The surface covered by the nanobody lies on an archaeal ribonuclease P protein component 1, where an exposed β-strand runs beside short helices and the C-terminal tail. Hydrophobic side chains are interspersed there with lysines and glutamates. All structures and effects on binding described here are computational estimates, and none has been tested by experiment.

The target sequence is: MNVNKRKIKWLKRSALKHEIIGKRIEVIDSSCPHYVGIKGIVIDETKNTLKIRCEDGHDRIVPKRSCKFRMWINDEVFVEFNGIEINYRPHERITKSRWV

The starting nanobody sequence is: QVQLQESGGGLVQAGGSLRLSCAASGNISSLINVGWYRQAPGKERELVASISGSGSTYYADSVKGRFTISRDNAKNTVYLQMNSLKPEDTAVYYCAAIAGGGNLVIVAPDDFYDYWGQGTQVTVSS

The two are predicted to dock like this:
């Protein structure tokens, strides 16, 4: 039995196919530089945006389409993706995201 | 099953360049995620660069700006172009893959990956 394959499958289902609210995230690149470095916990999601609760107590809204994100799965594992990969409404994202 | 074969290692002077290749065979999809790891003598294996099935990339800070990972899906091959090589880059370089990795660039410890190549030695002399 390959434990790593089950772990990878779980990770994909948790990260992009399922809920990303509650995950720690950081904007690591953007066509609009003032978004870069915004980080915190995802507290809301629309088709085009993420709302991030930052450590300073402010909530910031970032566009998905023009940003690249780093999202932590646990202390040892993070994933990076371009926000265009998740540019769907939350319920559509869960059904339309492809796991291969 | 996925089988991986590295090539392109060798001896090079500091400041030189090498291009490593990782050819994949077996049940390959365009969405397979590939990472290059290296292990220097006496050190733990570390991730150097990673590429998603969609072509998104990650680089360790120690190689950013000097190394470029790329893929040719028609050939099922991932490349690591290594420029401005330093003696500290001396290591055995391994390619590793996760079947069905999707669009994610994955940054993880080596035990996260299922498939490994045999490794190729890169030696950078002063």
């Amino acid at each position: 039995m390959n434990v790593n394959k089950r772990k990878i499958k779980w990770l994909k289902r948790s990260a992009l196919k399922h809920e990303i609210i509650g995950k720690r995230i950081e904007v690591i690149d953007s066509s609009c530089p003032h978004y870069v470095g915004i980080k915190g916990i995802v507290i809301d999601e629309t088709k085009n945006t993420l709302k991030i609760r930052c450590e300073d107590g402010h909530d910031r809204i970032v566009p998905k389409r023009s940003c690249k994100f780093r999202m932590w799965i646990n202390d040892e594992v993070f994933v990076e993706f371009n926000g265009i990969e998740i540019n769907y409404r939350p319920h559509e994202r869960i059904t339309k995201s492809r796991w291969v | 099953q996925v089988q991986l074969q590295e090539s392109g290692g060798g001896l090079v002077q500091a400041g030189g360049s090498l291009r490593l290749s990782c050819a994949a065979s077996g049940n390959i999809s365009s969405l397979i995620n590939v990472g290059w790891y290296r292990q220097a003598p006496g050190k733990e294996r570390e991730l150097v660069a990673s590429i998603s099935g969609s072509g998104s990339t990650y680089y360790a800070d120690s190689v950013k700006g000097r190394f470029t990972i790329s893929r040719d899906n028609a050939k099922n091959t991932v490349y690591l172009q290594m420029n401005s090589l330093k003696p500290e880059d001396t290591a055995v370089y391994y390619c590793a893959a996760i079947a069905g990795g999707g669009n994610l660039v994955i940054v993880a410890p080596d035990d996260f990956y299922d498939y490994w190549g045999q490794g190729t030695q890169v030696t950078v002399s002063s």

Residues are numbered sequentially along each chain, without an antibody numbering scheme. In the starting model, V105 and V107 of the binder's CDR3 form backbone hydrogen bonds with target E80 and F78, respectively, while Y58 of CDR2 rests against F78. Each variant is built on, and compared with, the best design up to that point, termed the current lead.

The substitution L31→S in CDR1 leaves the modelled interaction essentially unchanged. The leucine only grazes V100 at the target's C-terminus, and the serine makes no persistent contact, so this peripheral position appears to contribute little. The starting design remains the current lead.

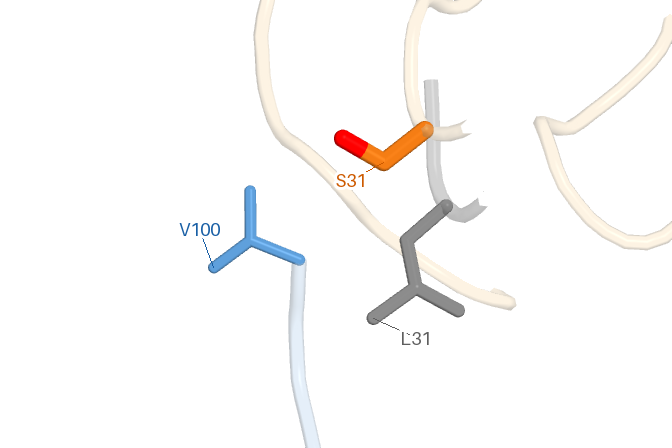
L31→S near target V100, with the old side chain in gray, the new one in orange and target residues in blue. These views use one predicted model apiece and draw its polar contacts as dashes; a bond that most other predictions lack is treated as absent in the text.

With L104→F in CDR3, the modelled interaction gets stronger. The leucine lies against target L16 and V79, whereas the phenylalanine keeps V79 and exchanges L16 for F81 and W99. A larger, flat ring probably suits this partly aromatic patch better than a branched aliphatic chain. The variant becomes the current lead.

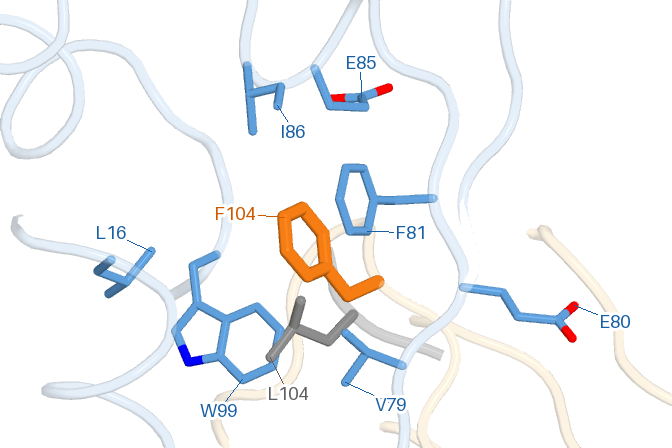
L104→F among target L16, V79, F81 and W99.

P109→K, further along CDR3, is predicted to destabilize the complex. Proline sits against target E76, but lysine hardly reaches it and forms no salt bridge despite its opposite charge. A new contact between binder D111 and target K5 does not compensate. The proline ring may supply both a compact contact surface and a restraint on the loop, and it is retained.

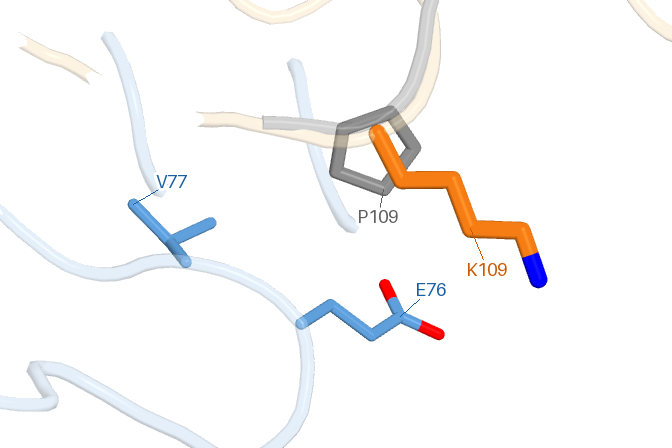
P109→K beside target E76 and V77.

The modelled interaction gets weaker with F112→M. In the current lead, this CDR3 phenylalanine contacts target V77, while the methionine lies against K7 and I8 instead. Binder Y58 also gains a contact with target E80. A flexible chain may fill the space beside V77 less well than a rigid ring, and the substitution is dropped.

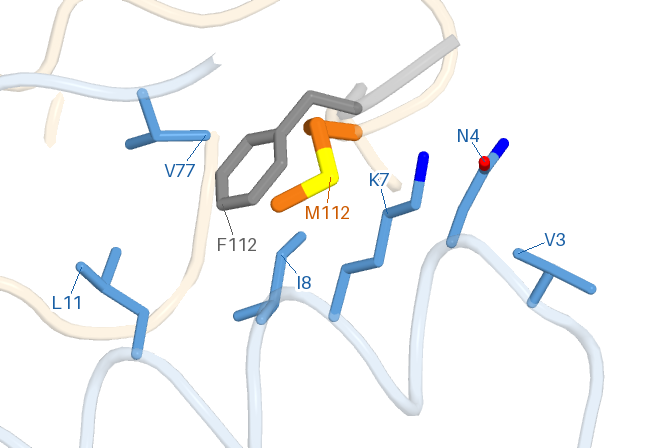
F112→M with target K7, I8, L11 and V77.

The pair F104→G/V105→Y is predicted to destabilize the complex severely, and the binder can no longer be placed reliably. Glycine removes the ring that meets target V79, F81 and W99, while tyrosine adds bulk at the residue whose backbone pairs with E80. Either could be responsible, and neither is kept.

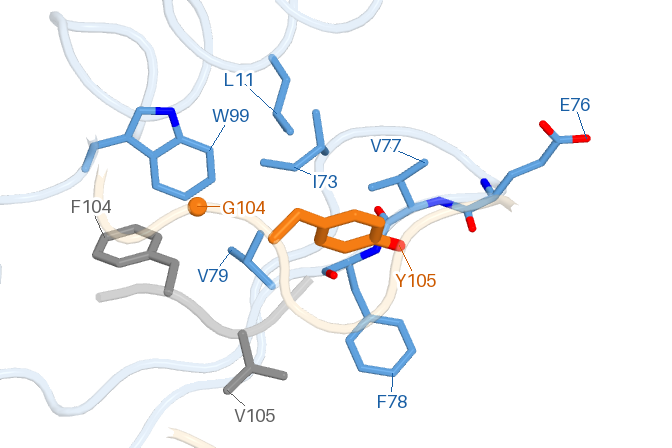
F104→G/V105→Y overlaid on the earlier design's pose, near target V77, F78, V79 and W99.

Under F104→A/A108→V, the modelled interaction gets much weaker, again without a dependable binding geometry. Alanine is too short to replace the ring against target V79, F81 and W99, and valine may crowd the place where binder A108 meets target V77. Loss of the ring is common to this variant and the preceding one, which is suggestive, although neither isolates it. The current lead stands.

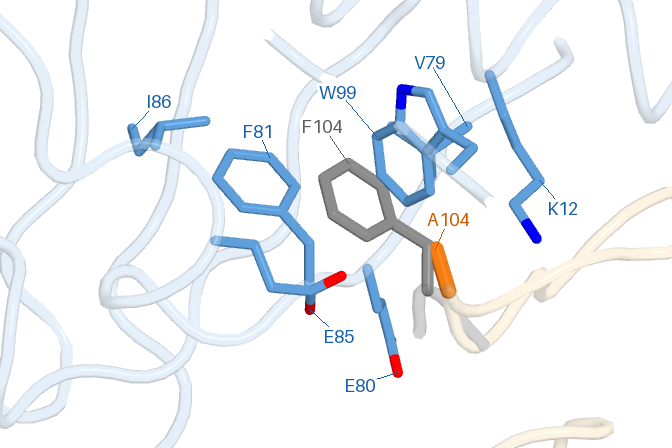
F104→A with target V79, F81 and W99 among the surrounding residues.

V105→T/I106→Y is predicted to destabilize the complex strongly, leaving its arrangement uncertain. In the current lead, binder V105 hydrogen-bonds through its backbone to target E80, and I106 lightly brushes V77, F78 and V79. Threonine preserves the shape of valine but adds polarity, and tyrosine may not fit so close to the target strand. Their effects cannot be separated, and both are discarded.

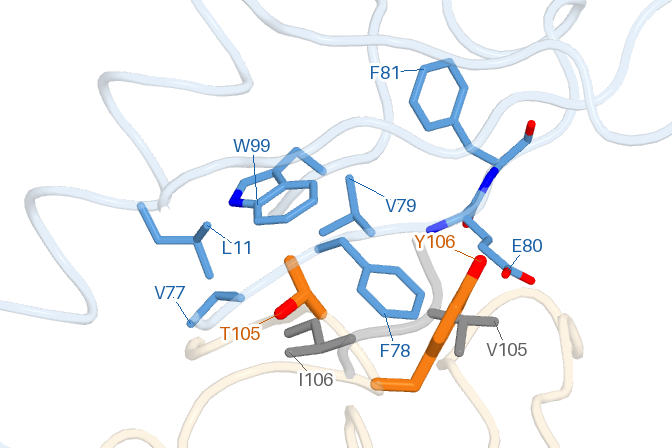
V105→T/I106→Y superposed on the earlier design's pose, alongside target V77, F78, V79 and E80.

With N103→E in CDR3, the modelled interaction gets weaker. The asparagine lies against target E85 and hydrogen-bonds to it. Glutamate stays in contact but loses the bond and brings a second negative charge close to E85. Repulsion is a plausible cause, and an added contact between binder F104 and target L16 does not offset the change, so the variant is set aside.

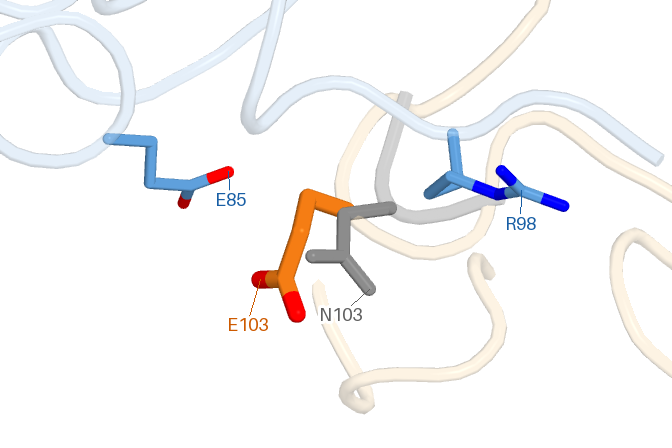
N103→E near target E85 and R98.

Y58→W/N103→G is predicted to stabilize the complex. Tryptophan keeps the CDR2 contact with target F78 and offers a broader aromatic face. Glycine gives up the hydrogen bond to target E85 and only skims E80, F81 and E85, so that bond is evidently dispensable in this combination. The gain could come from the larger ring, from greater backbone freedom next to binder F104, or from both. The two substitutions pass together into the current lead.

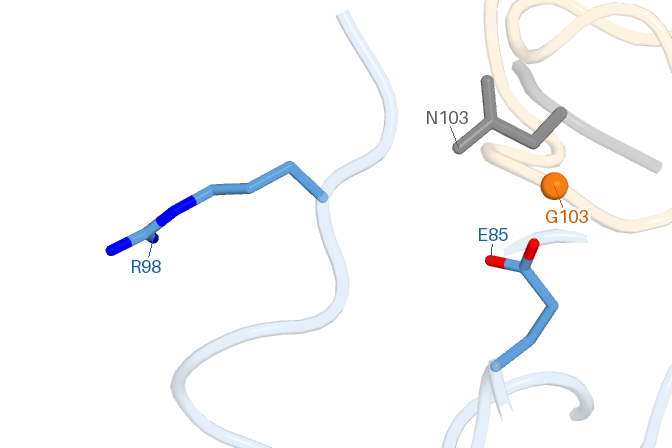
N103→G with target E85 and R98.

The modelled interaction gets far weaker with V107→I, and no reliable pose emerges. Binder V107 both pairs with the backbone of target F78 and rests against that residue. Isoleucine is similarly hydrophobic and β-branched, and only one methylene group larger. The fit may be very tight, though the contacts alone do not explain so large an effect. Valine is retained.

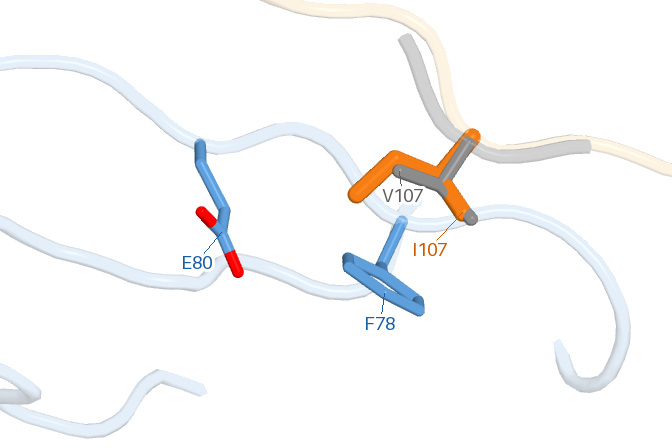
V107→I laid onto the earlier design's pose, next to target F78 and E80.

D111→E/D114→Y, both in CDR3, makes no appreciable difference to the predicted stability of the complex. Binder D111 has only marginal contact with target K9, whereas glutamate forms a salt bridge with K7 but also approaches the like charge of E76. Tyrosine at 114 meets target N4 and K5, where aspartate has no steady partner. Elsewhere, binder I98, F104 and I106 gain contacts with target I8, L16 and L11, respectively, and F104 loses I86. The gains and penalties may cancel, and the current lead is unchanged.

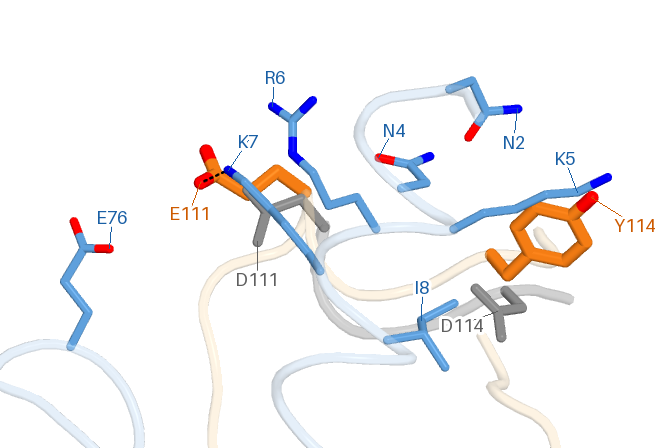
D111→E/D114→Y with target N4, K5, K7 and E76.

V107→N is predicted to destabilize the complex greatly, with the binder's position again unresolved. Asparagine could in principle keep the backbone bond to target F78, but it replaces a nonpolar contact with an amide and is less inclined to form a strand. Together with the isoleucine result, this suggests that both the shape and the hydrophobicity of valine matter, and it stays in place.

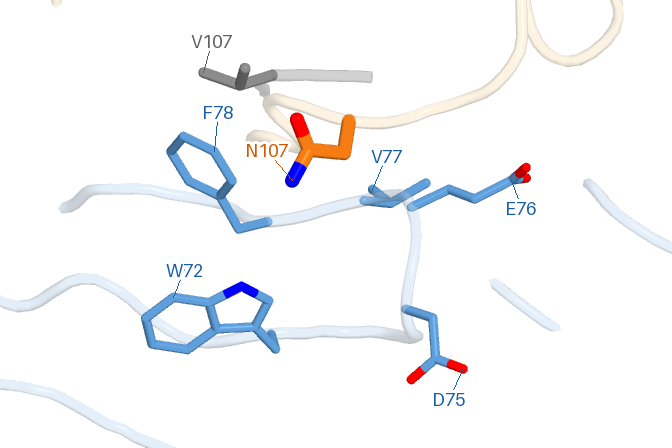
V107→N overlaid on the earlier design's pose, near target E76, V77 and F78.

With D111→Y, the modelled interaction gets stronger. In place of the aspartate's glancing contact with target K9, tyrosine lies against I8 and E76 and hydrogen-bonds to E76. A neutral ring bearing a hydroxyl appears well matched to this mixed surface, since it can cover the isoleucine and engage the glutamate without bringing a like charge. This variant becomes the current lead.

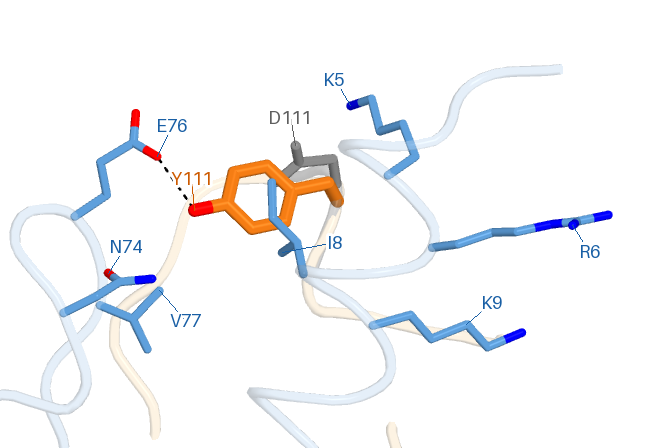
D111→Y with target I8, K9 and E76.

G103→L is predicted to destabilize the complex sharply, and the model yields no trustworthy placement. The glycine passes close to target E80, F81, E85 and R98 while scarcely touching them. A branched hydrophobic side chain may be hard to accommodate among these mostly charged neighbours, or may restrict the loop. Because asparagine is tolerated in earlier designs, glycine is probably not the only option, but it is kept.

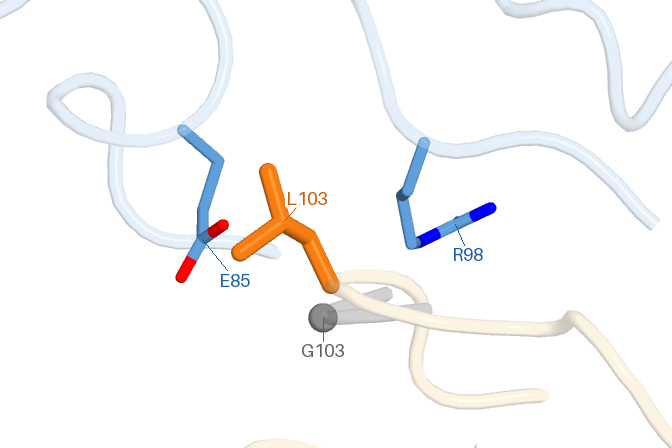
G103→L superposed on the earlier design's pose, near target E85 and R98.

For G101→F/Y113→R, both in CDR3, the modelled interaction gets stronger. Binder G101 makes only slight contact with target L16 and R98, whereas phenylalanine covers A15 and L16 and forms a backbone hydrogen bond with W99. Residue 113 just skirts target K12 whether it is tyrosine or arginine. The new contacts point to position 101, although no variant separates the two substitutions. Both enter the current lead.

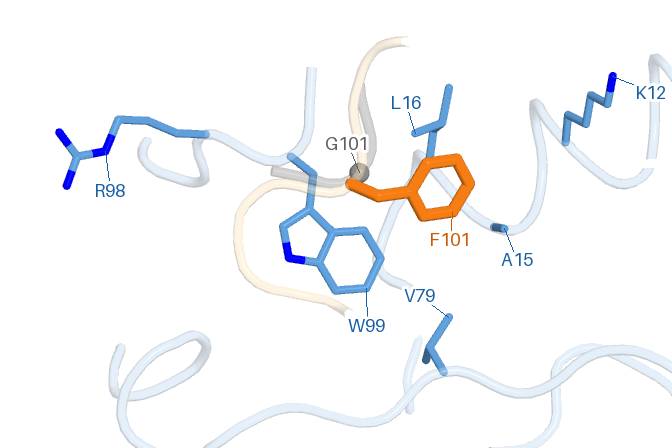
G101→F with target A15, L16, R98 and W99.

F104→V/F112→W is predicted to destabilize the complex. Valine at 104 still meets target V79, F81 and W99, but loses the contacts that phenylalanine now makes with E85 and I86. Tryptophan at 112 preserves the contacts with target L11, K12 and V77, including a backbone hydrogen bond to K12, and adds I73. Incomplete filling at 104 is a reasonable inference, but a cost from the larger indole cannot be excluded. Neither substitution is adopted.

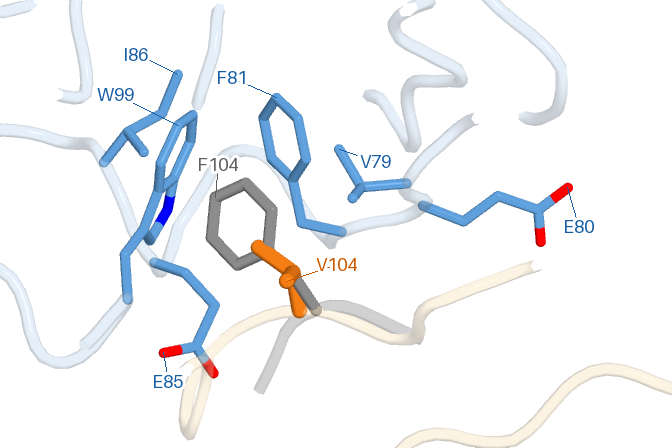
F104→V among target V79, F81, E85, I86 and W99.

The best design overall therefore carries Y58→W/G101→F/N103→G/L104→F/D111→Y/Y113→R. Its modelled interaction is much stronger than that of the starting nanobody, and its interface is predicted with confidence.

The final sequence is: QVQLQESGGGLVQAGGSLRLSCAASGNISSLINVGWYRQAPGKERELVASISGSGSTWYADSVKGRFTISRDNAKNTVYLQMNSLKPEDTAVYYCAAIAGFGGFVIVAPDYFRDYWGQGTQVTVSS

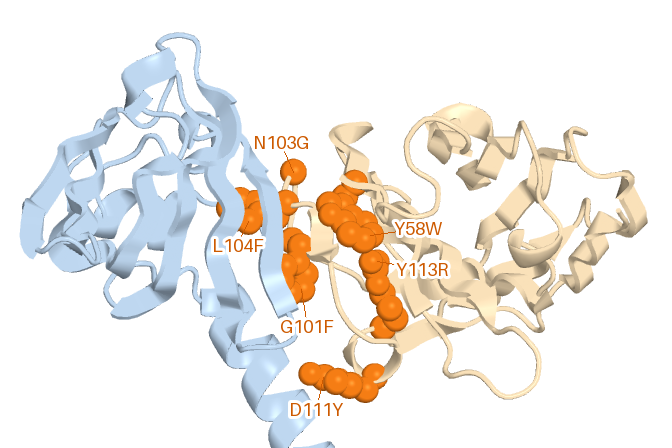
The final complex, with the target in pale blue, the binder in pale orange and side chains that differ from the start as orange spheres.

On this target, the predictions favor a CDR3 that pairs with the exposed strand and covers the neighbouring hydrophobic patches with aromatic rings. Binder V105 and V107 provide the backbone bonds to target E80 and F78, with valine preferred at 107, while compact A108 and P109 follow V77 and E76. Phenylalanine is favored at 104, against target V79, F81, E85, I86 and W99, and at 112, against L11, K12 and V77. Tyrosine at 111 suits the junction of target I8 and E76. With less certain individual credit, the predictions also support phenylalanine at 101 over target A15 and L16, glycine at 103, and tryptophan at 58 against F78. Backbone bonds from binder F101 and G102 to target W99, and contacts from I98 and D114 to K12, the latter a salt bridge, complete the interface.

The same predictions argue against an acidic or bulky hydrophobic residue at binder position 103, isoleucine or asparagine at 107, lysine at 109 and methionine at 112. Shrinking residue 104 or enlarging 105, 106 or 108 also appears risky, although these changes are examined only in pairs.